The target is an AIG2 family protein from Desulfovibrio. The site is a patch of strands bordered by loops and a helix, where a 79-residue minibinder is placed.

Target sequence: MSSPFRLFVYGTLKQGGEYHDRFCSDAVAVIPCLVQGRIFERPEGYPTLFVPPGIILAHGTADREADAARCNDPVPPHLSPQSYLEACPPWGHVFGQLMLFRKALPHMERLDALEDFFPGKPSMYERVLVPVWSQGQLLASWTYVSPHSHRFESDCRT

Starting binder: MKISDLLNDFKDIKSYGIEYLYFTNENGNIARVFVEDAIKVLEELKERGDYKLIKEYKEKYPNGEDKSILYLLDYILPQ

Predicted complex (target, then binder):
Amino acid sequence: MSSPFRLFVYGTLKQGGEYHDRFCSDAVAVIPCLVQGRIFERPEGYPTLFVPPGIILAHGTADREADAARCNDPVPPHLSPQSYLEACPPWGHVFGQLMLFRKALPHMERLDALEDFFPGKPSMYERVLVPVWSQGQLLASWTYVSPHSHRFESDCRT
Amino acid sequence: MKISDLLNDFKDIKSYGIEYLYFTNENGNIARVFVEDAIKVLEELKERGDYKLIKEYKEKYPNGEDKSILYLLDYILPQ
């Protein structure tokens, strides 16, 4: 049995978005939530999520079943629900949807292909595991971010 | 998605001093939604008990102007 996984979405994969029905129709729950981060439009015209490097709990790999199981990893205690909502300049808070899938395969493979995430290779987006705040709690969830989030603070002062 | 749960979430977010959140609308445009505006819209939706308000706001702003209310409504529009 393939492991369940959680996905944070903020763009075209959101319920009602352009690609939702093609890639996310099998989601068993869609819940409002937020992450620490910022959205900037890439030169290609798509909104792209950047997150603080310090909240990245894991980086996506080719072993998608193992990655899905990481959603059960505890969120580190220094990231309490209250501290996660505190001001964190130059970062903000991005509101989106948390999706639960009963099976990681083939959904995670299809999502990686859509987002051009190639584990261990140069990619348009990287899949990372981050805390997601919803209803007073933090849950670990996968999401697709700029592979250059670590450069955000050095490239942008405000 | 329950309006009361979302309203409670935004009230919690406001209590921590967060003034706005980043959203994308269904067309992929980036917006900032002010938390106080979101609370006002959600309280109005809760009071009326129906989603006709969403349609009314979308008809009022048909060109998709950068209005916090329209971006919030895109987020909560039922599927």
């Amino acid at each position: 049995m393939s492991s369940p996984f959680r996905l944070f979405v903020y763009g075209t994969l959101k319920q009602g978005g352009e690609y939702h029905d093609r890639f996310c129709s099998d989601a068993v729950a869609v819940i409002p939530c937020l992450v620490q981060g910022r959205i900037f439009e890439r030169p290609e015209g798509y909104p792209t999520l950047f997150v603080p490097p310090g909240i990245i709990l894991a980086h996506g790999t080719a072993d998608r079943e193992a990655d899905a199981a990481r959603c059960n990893d505890p969120v580190p205690p220094h990231l309490s629900p209250q501290s996660y909502l505190e001001a964190c300049p130059p970062w903000g808070h991005v509101f989106g949807q948390l999706m639960l899938f009963r099976k990681a395969l083939p959904h995670m493979e299809r999502l990686d292909a859509l987002e051009d995430f190639f584990p261990g290779k140069p990619s348009m987006y990287e899949r990372v595991l981050v805390p997601v705040w919803s209803q007073g709690q933090l849950l670990a969830s996968w999401t697709y971010v700029s592979p250059h989030s670590h450069r955000f603070e050095s490239d942008c002062r405000t | 998605m329950k309006i009361s749960d979302l309203l409670n979430d935004f009230k919690d977010i406001k209590s921590y001093g967060i003034e706005y959140l980043y959203f994308t609308n269904e067309n992929g445009n980036i917006a900032r939604v002010f938390v106080e505006d979101a609370i006002k819209v959600l309280e109005e939706l809760k009071e009326r008990g129906d989603y006709k308000l969403i349609k009314e706001y979308k008809e009022k702003y048909p060109n998709g102007e950068d209005k916090s209310i329209l971006y919030l409504l895109d987020y909560i529009l039922p599927q």

Initially, the binder's first helix lies against target P32, Q82, L85, F95 and W133, while its first strand pairs with the backbone of target H93. Each variant swaps binder residues in the parent sequence, the best design so far, and is compared with it. All structures, gains, losses and ties here are computed, not measured.

What does L21->F do in the binder's first strand?

The variant ranks about the same, so the parent sequence stays. Phenylalanine keeps leucine's contacts with target H93 and F95 and reaches L34, while binder Y75 loses its hydrogen bond to target G96. A larger hydrophobic group seems to fit.

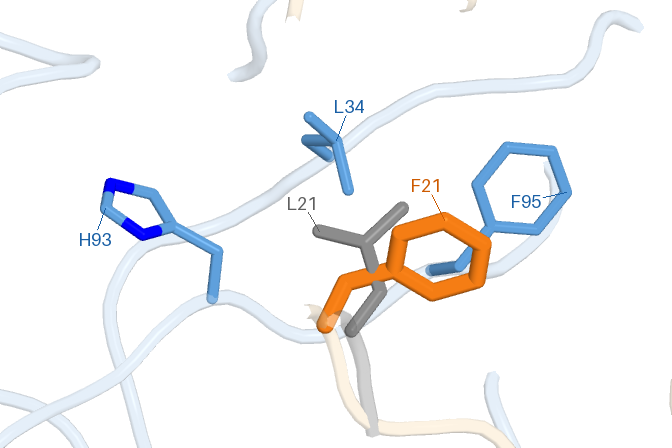
L21->F beside target L34, H93 and F95, with the old side chain gray, the new one orange and target residues blue. Each close-up shows one of several predicted models, with close polar atoms joined by dashes; the text counts only contacts that most of the models share.

What about L6->P in the first helix?

It ranks worse, with no reliable binding pose. Leucine rests on target P32 and F95. Proline lacks a backbone NH and probably distorts the helix.

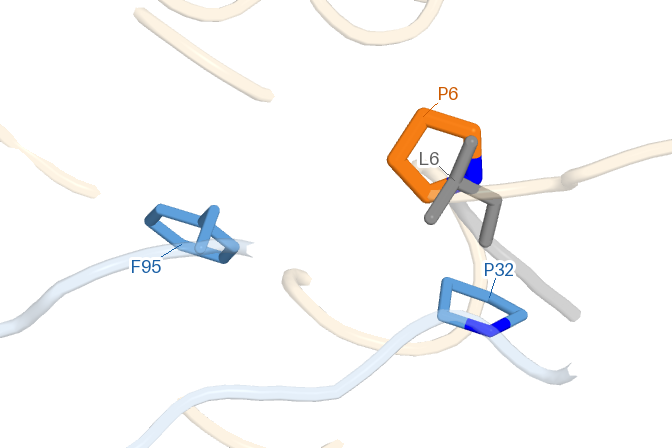
L6->P near target P32 and F95.

How do D5->L, D9->N, Y16->E and Y22->W fare together?

The modelled interaction gets weaker, and the binder's placement is uncertain. In the parent sequence, D5 grazes target Q135, D9 meets W133, Y16 covers Q82 and L85, and Y22 pairs with H93. No single swap can be blamed.

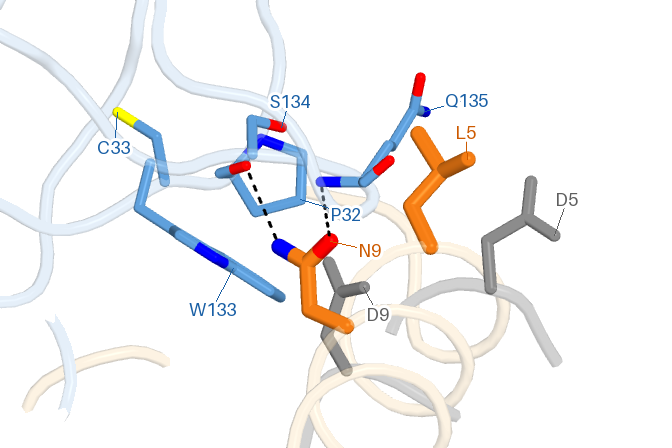
D9->N and D5->L near target P32, W133 and Q135.

Does Q79->H, at the binder's C-terminus, matter?

The ranking hardly moves. Glutamine only brushes target G16 and histidine makes no lasting contact, so little seems to depend on this end.

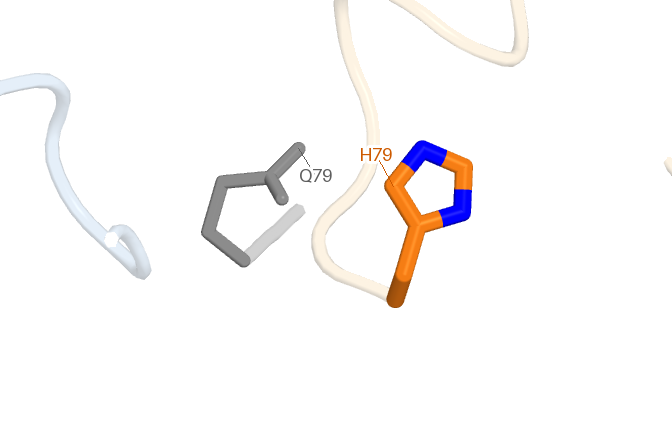
Q79->H, with the old binder overlaid on the new pose and no target residue close enough to draw.

What happens with T24->V in the first strand?

The variant ranks level with the parent sequence and is set aside. Threonine skims target I39. In a shifted pose, valine contacts target Y10, G11 and P47, and its backbone hydrogen-bonds to K14. Binder Y75 leaves target G96, and the new contacts bring no net gain.

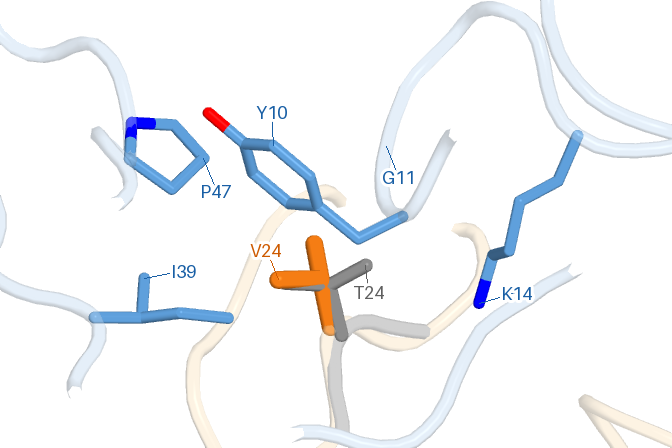
T24->V among target Y10, G11, K14, I39 and P47.

And if T24->V comes with I18->L, N25->P and G28->E?

This ranks far worse and yields no dependable pose. I18 normally touches target L85, while N25 and G28 have no steady partners. Since valine alone is tolerated, the other swaps or the combination are suspect. Adding proline and removing glycine could strain the strands.

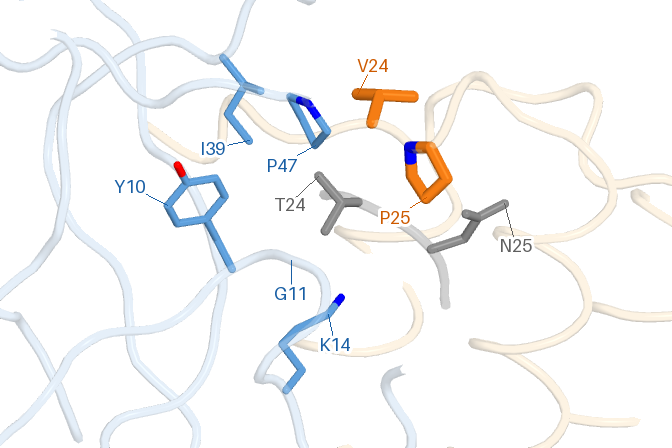
T24->V and N25->P overlaid on the earlier pose, near target Y10, K14 and P47.

What follows from D9->S in the first helix?

The modelled interaction is essentially unchanged. Aspartate lies against target W133, whereas the shorter serine barely reaches W133 and P32. Binder M1 picks up target Q97.

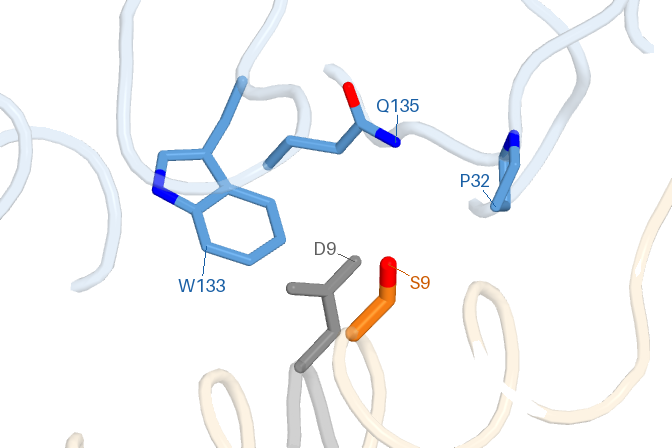
D9->S near target P32, W133 and Q135.

What does F23->D do in the first strand?

The modelled interaction gets much stronger, and this variant becomes the parent sequence. Phenylalanine packs against target F95. Aspartate keeps that contact and adds a salt bridge to target K14, so pairing with the lysine probably drives the gain.

The pose also shifts. Binder M1 and D5 reach target Q135 and binder Y16 reaches E86, while binder Y75 leaves G96. Binder D9, Y22 and T24 now hydrogen-bond to target Q135, R38 and K14, respectively.

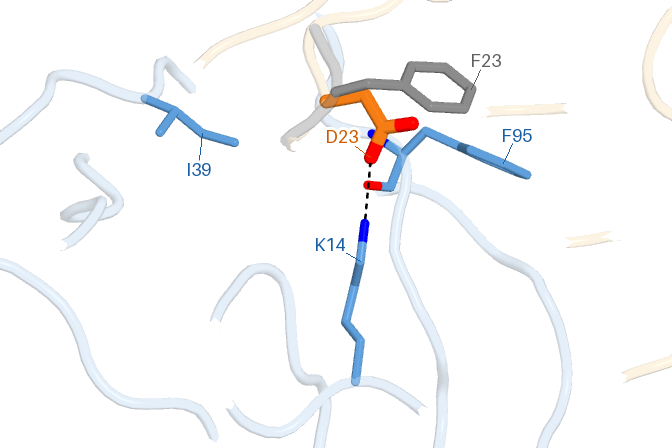
F23->D beside target K14, I39 and F95.

How does L21->I compare with this parent sequence?

It ranks worse. Both side chains touch target L34, H93 and F95, so those contacts do not explain the drop. Branching nearer the backbone may alter the fit, as nearby contacts rearrange and binder V33 loses target F95.

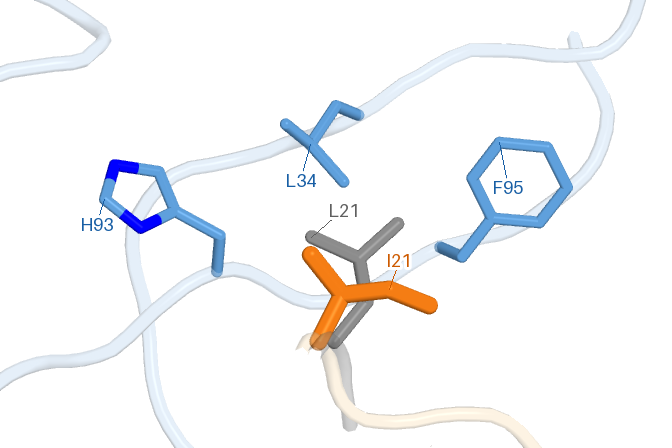
L21->I against target L34, H93 and F95.

What comes of D9->L?

The ranking holds steady, as does the parent sequence. Aspartate contacts target W133 and hydrogen-bonds to the Q135 backbone, while leucine settles on target P32, C33 and F95. Hydrophobic packing may offset the lost polar contact.

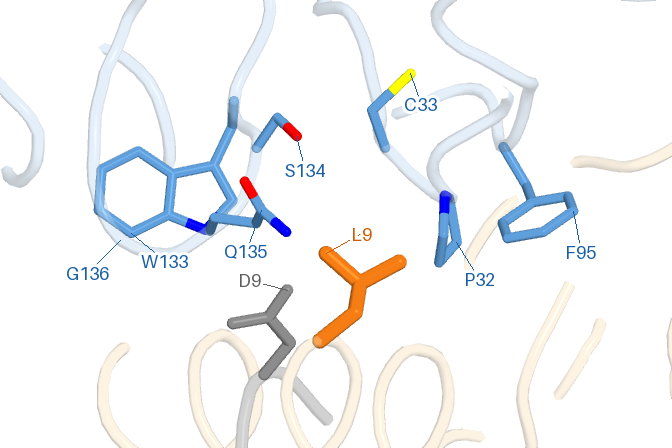
D9->L near target P32, C33, F95, W133 and Q135.

What is the effect of L21->A?

The modelled interaction gets much weaker. Alanine still touches target H93 and F95 but cannot reach L34, probably leaving a hydrophobic gap. With phenylalanine tolerated earlier and isoleucine ranking worse, both bulk and shape seem to matter.

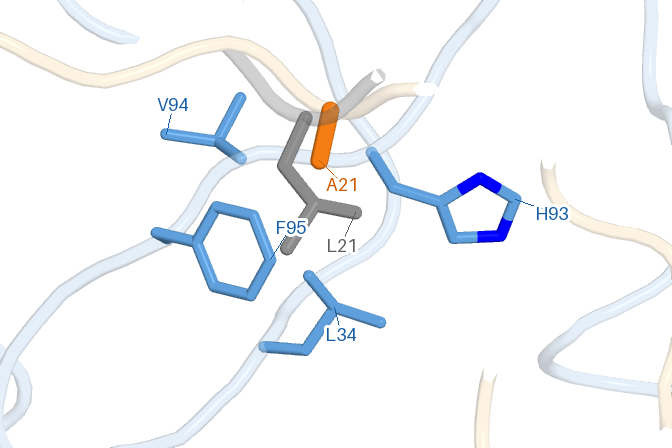
L21->A beside target L34, H93 and F95.

What do D9->W, Y16->L, Y22->F and D23->L do as a set?

The variant ranks far worse. In a shifted pose, W9 spreads over target C33, L34, F95 and W133, but L16 only grazes its neighbours. F22 loses the hydrogen bond to target R38, and L23 cannot form the K14 salt bridge. Losing these polar links is a plausible cause, though no swap is isolated.

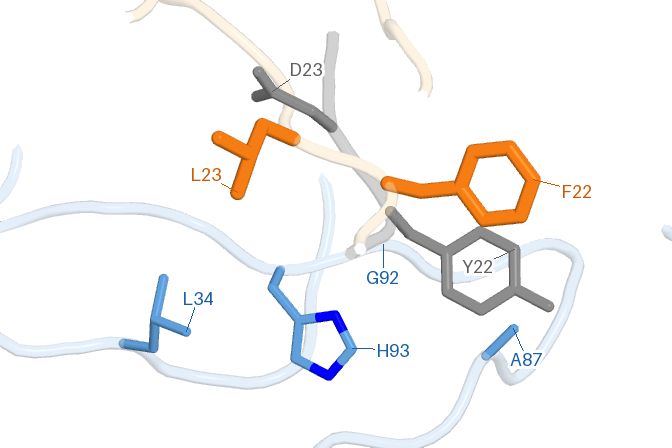
Y22->F and D23->L near target L34, A87, G92 and H93, with the old binder overlaid on the new pose.

Does L6->I change anything?

It ranks about the same and is not kept. Either side chain rests on target P32, and added hydrogen bonds from binder D5 and D9 to target Q135 bring no clear benefit. Unlike proline, isoleucine presumably preserves the helix.

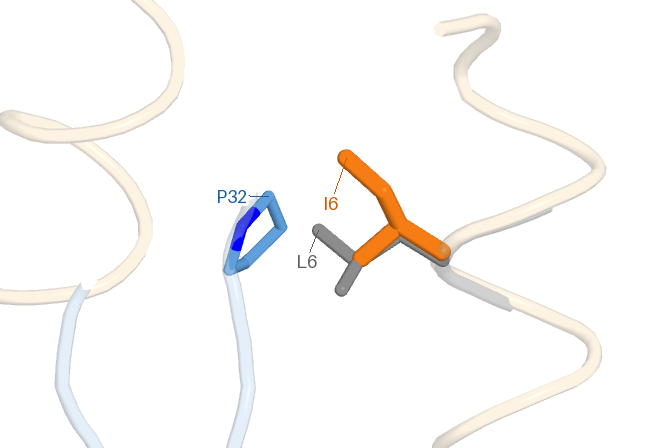
L6->I against target P32.

How about D9->S, Y16->V, D23->P and T24->L?

Together they rank far worse, with no trustworthy pose. They replace side chains that meet target Q135, L85, K14 and Y10. Proline cannot pair with the lysine's charge and may disrupt the strand, but its share of the loss is unknown.

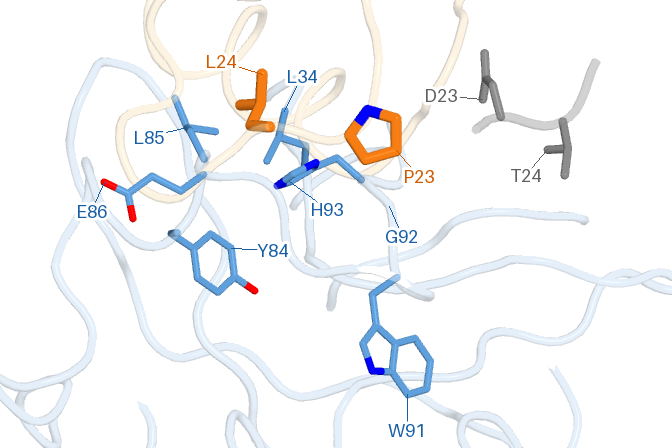
T24->L and D23->P overlaid on the earlier pose, with target L34, L85, W91 and H93 drawn.

Where does T24->N land?

The modelled interaction gets weaker. Threonine hydrogen-bonds to target K14 and the Y10 backbone, and packs against I39 and P47. Asparagine retains only its backbone bond to K14 and the P47 contact. Since valine is neutral in the earlier parent sequence, a compact, branched shape may matter alongside the hydroxyl.

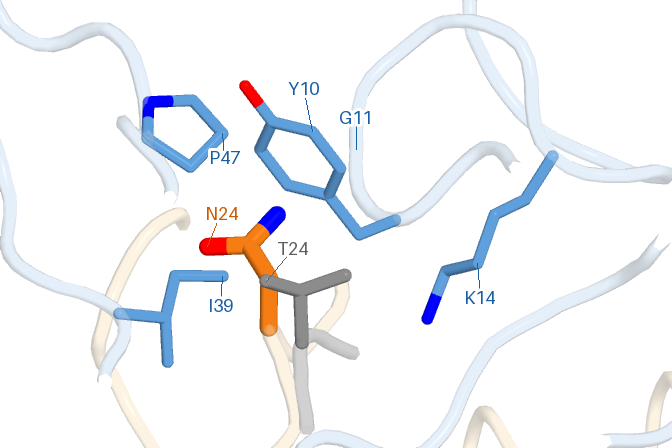
T24->N among target Y10, K14, I39 and P47.

What does D9->N do on its own?

This variant ranks worse. Asparagine gives up target W133 and Q135 and touches only P32, while binder M1 and D5 also leave Q135. It may lack leucine's compensating packing. Serine's neutral result comes from the earlier pose, which has no Q135 hydrogen bond to lose.

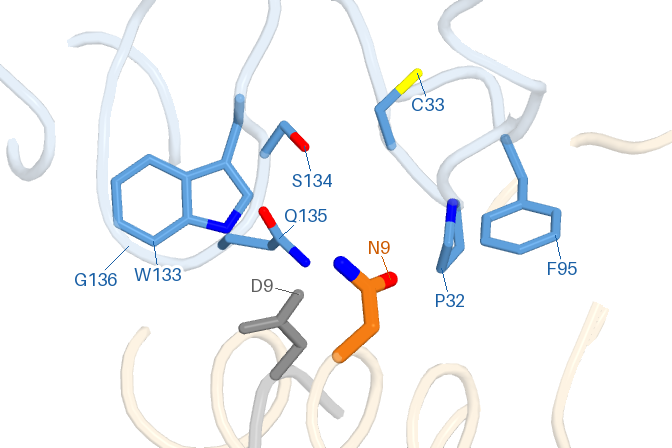
D9->N near target P32, W133 and Q135.

What results from D9->W, F10->I, Y22->K and N29->H?

The modelled interaction gets much weaker, and the pose moves. W9 packs broadly and H29 hydrogen-bonds to target E41, but I10 loses target F95. K22 keeps the strand pairing yet loses target R38. Repulsion between these positive side chains could contribute.

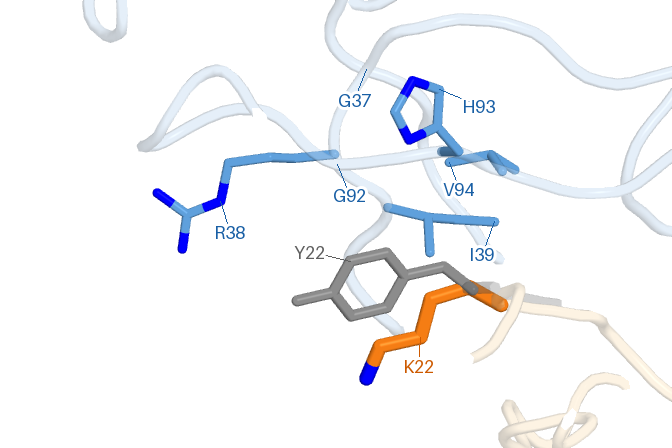
Y22->K near target R38, I39, H93 and V94.

And Y22->E with N27->K, D66->L and L72->I?

The variant ranks better and becomes the parent sequence. Glutamate replaces tyrosine's hydrogen bond to target R38 with a salt bridge, bonds to the I39 backbone and keeps the pairing with H93 and F95. I72 trades target F95 for P32 while retaining Q97. Positions 27 and 66 have no steady target contact before or after. The charge pair is a likely contributor, but the gain belongs to the whole set.

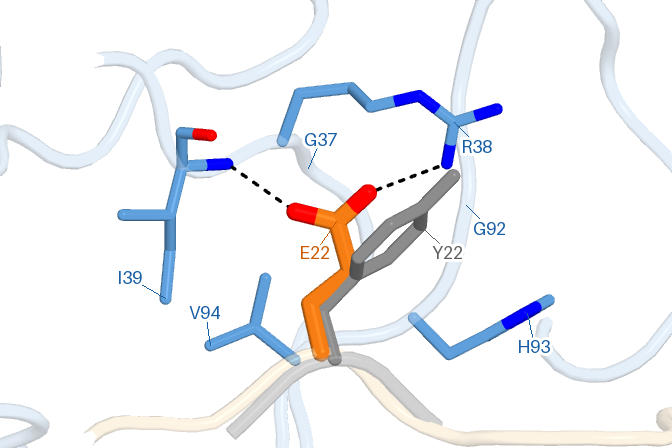
Y22->E near target R38, I39, H93 and V94.

Which design ranks best overall?

This last variant does, carrying F23->D, Y22->E, N27->K, D66->L and L72->I. It ranks far better than the start, and its interface is predicted with confidence.

Final binder: MKISDLLNDFKDIKSYGIEYLEDTNEKGNIARVFVEDAIKVLEELKERGDYKLIKEYKEKYPNGELKSILYILDYILPQ

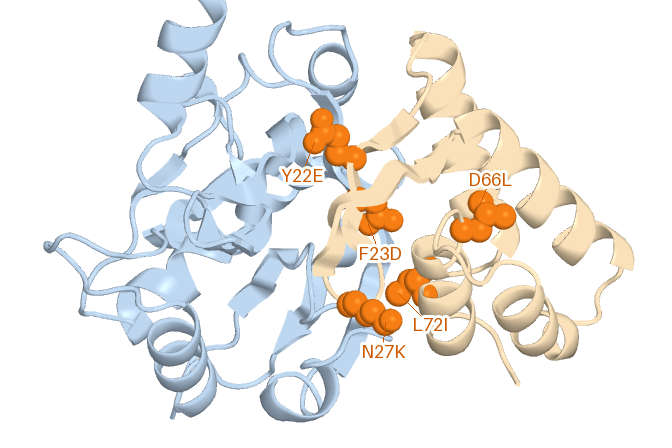
The final complex, with the target pale blue, the binder pale orange and side chains that differ from the start as orange spheres.

What does this target want from a binder?

The predictions favor a strand paired with target H93 and F95, carrying acidic side chains toward nearby positive charges. The clearest case is binder D23 opposite target K14, while E22 opposite R38 is supported only as part of a set. On the same strand, they favor a substantial hydrophobic side chain such as leucine at 21, against target L34, H93 and F95, and threonine at 24, by target Y10 and K14.

On the first helix, leucine or isoleucine at 6 suits target P32, and position 9 accepts aspartate toward Q135 or leucine toward P32 and F95. Binder F10, I13 and Y16 cover target F95, W133 and L85, though none is tested alone.

The predictions disfavor proline at 6, alanine or isoleucine at 21, and asparagine at 9 or 24. Combinations that put proline in the first strand, remove the charge at 23 or place lysine beside target R38 also rank far worse.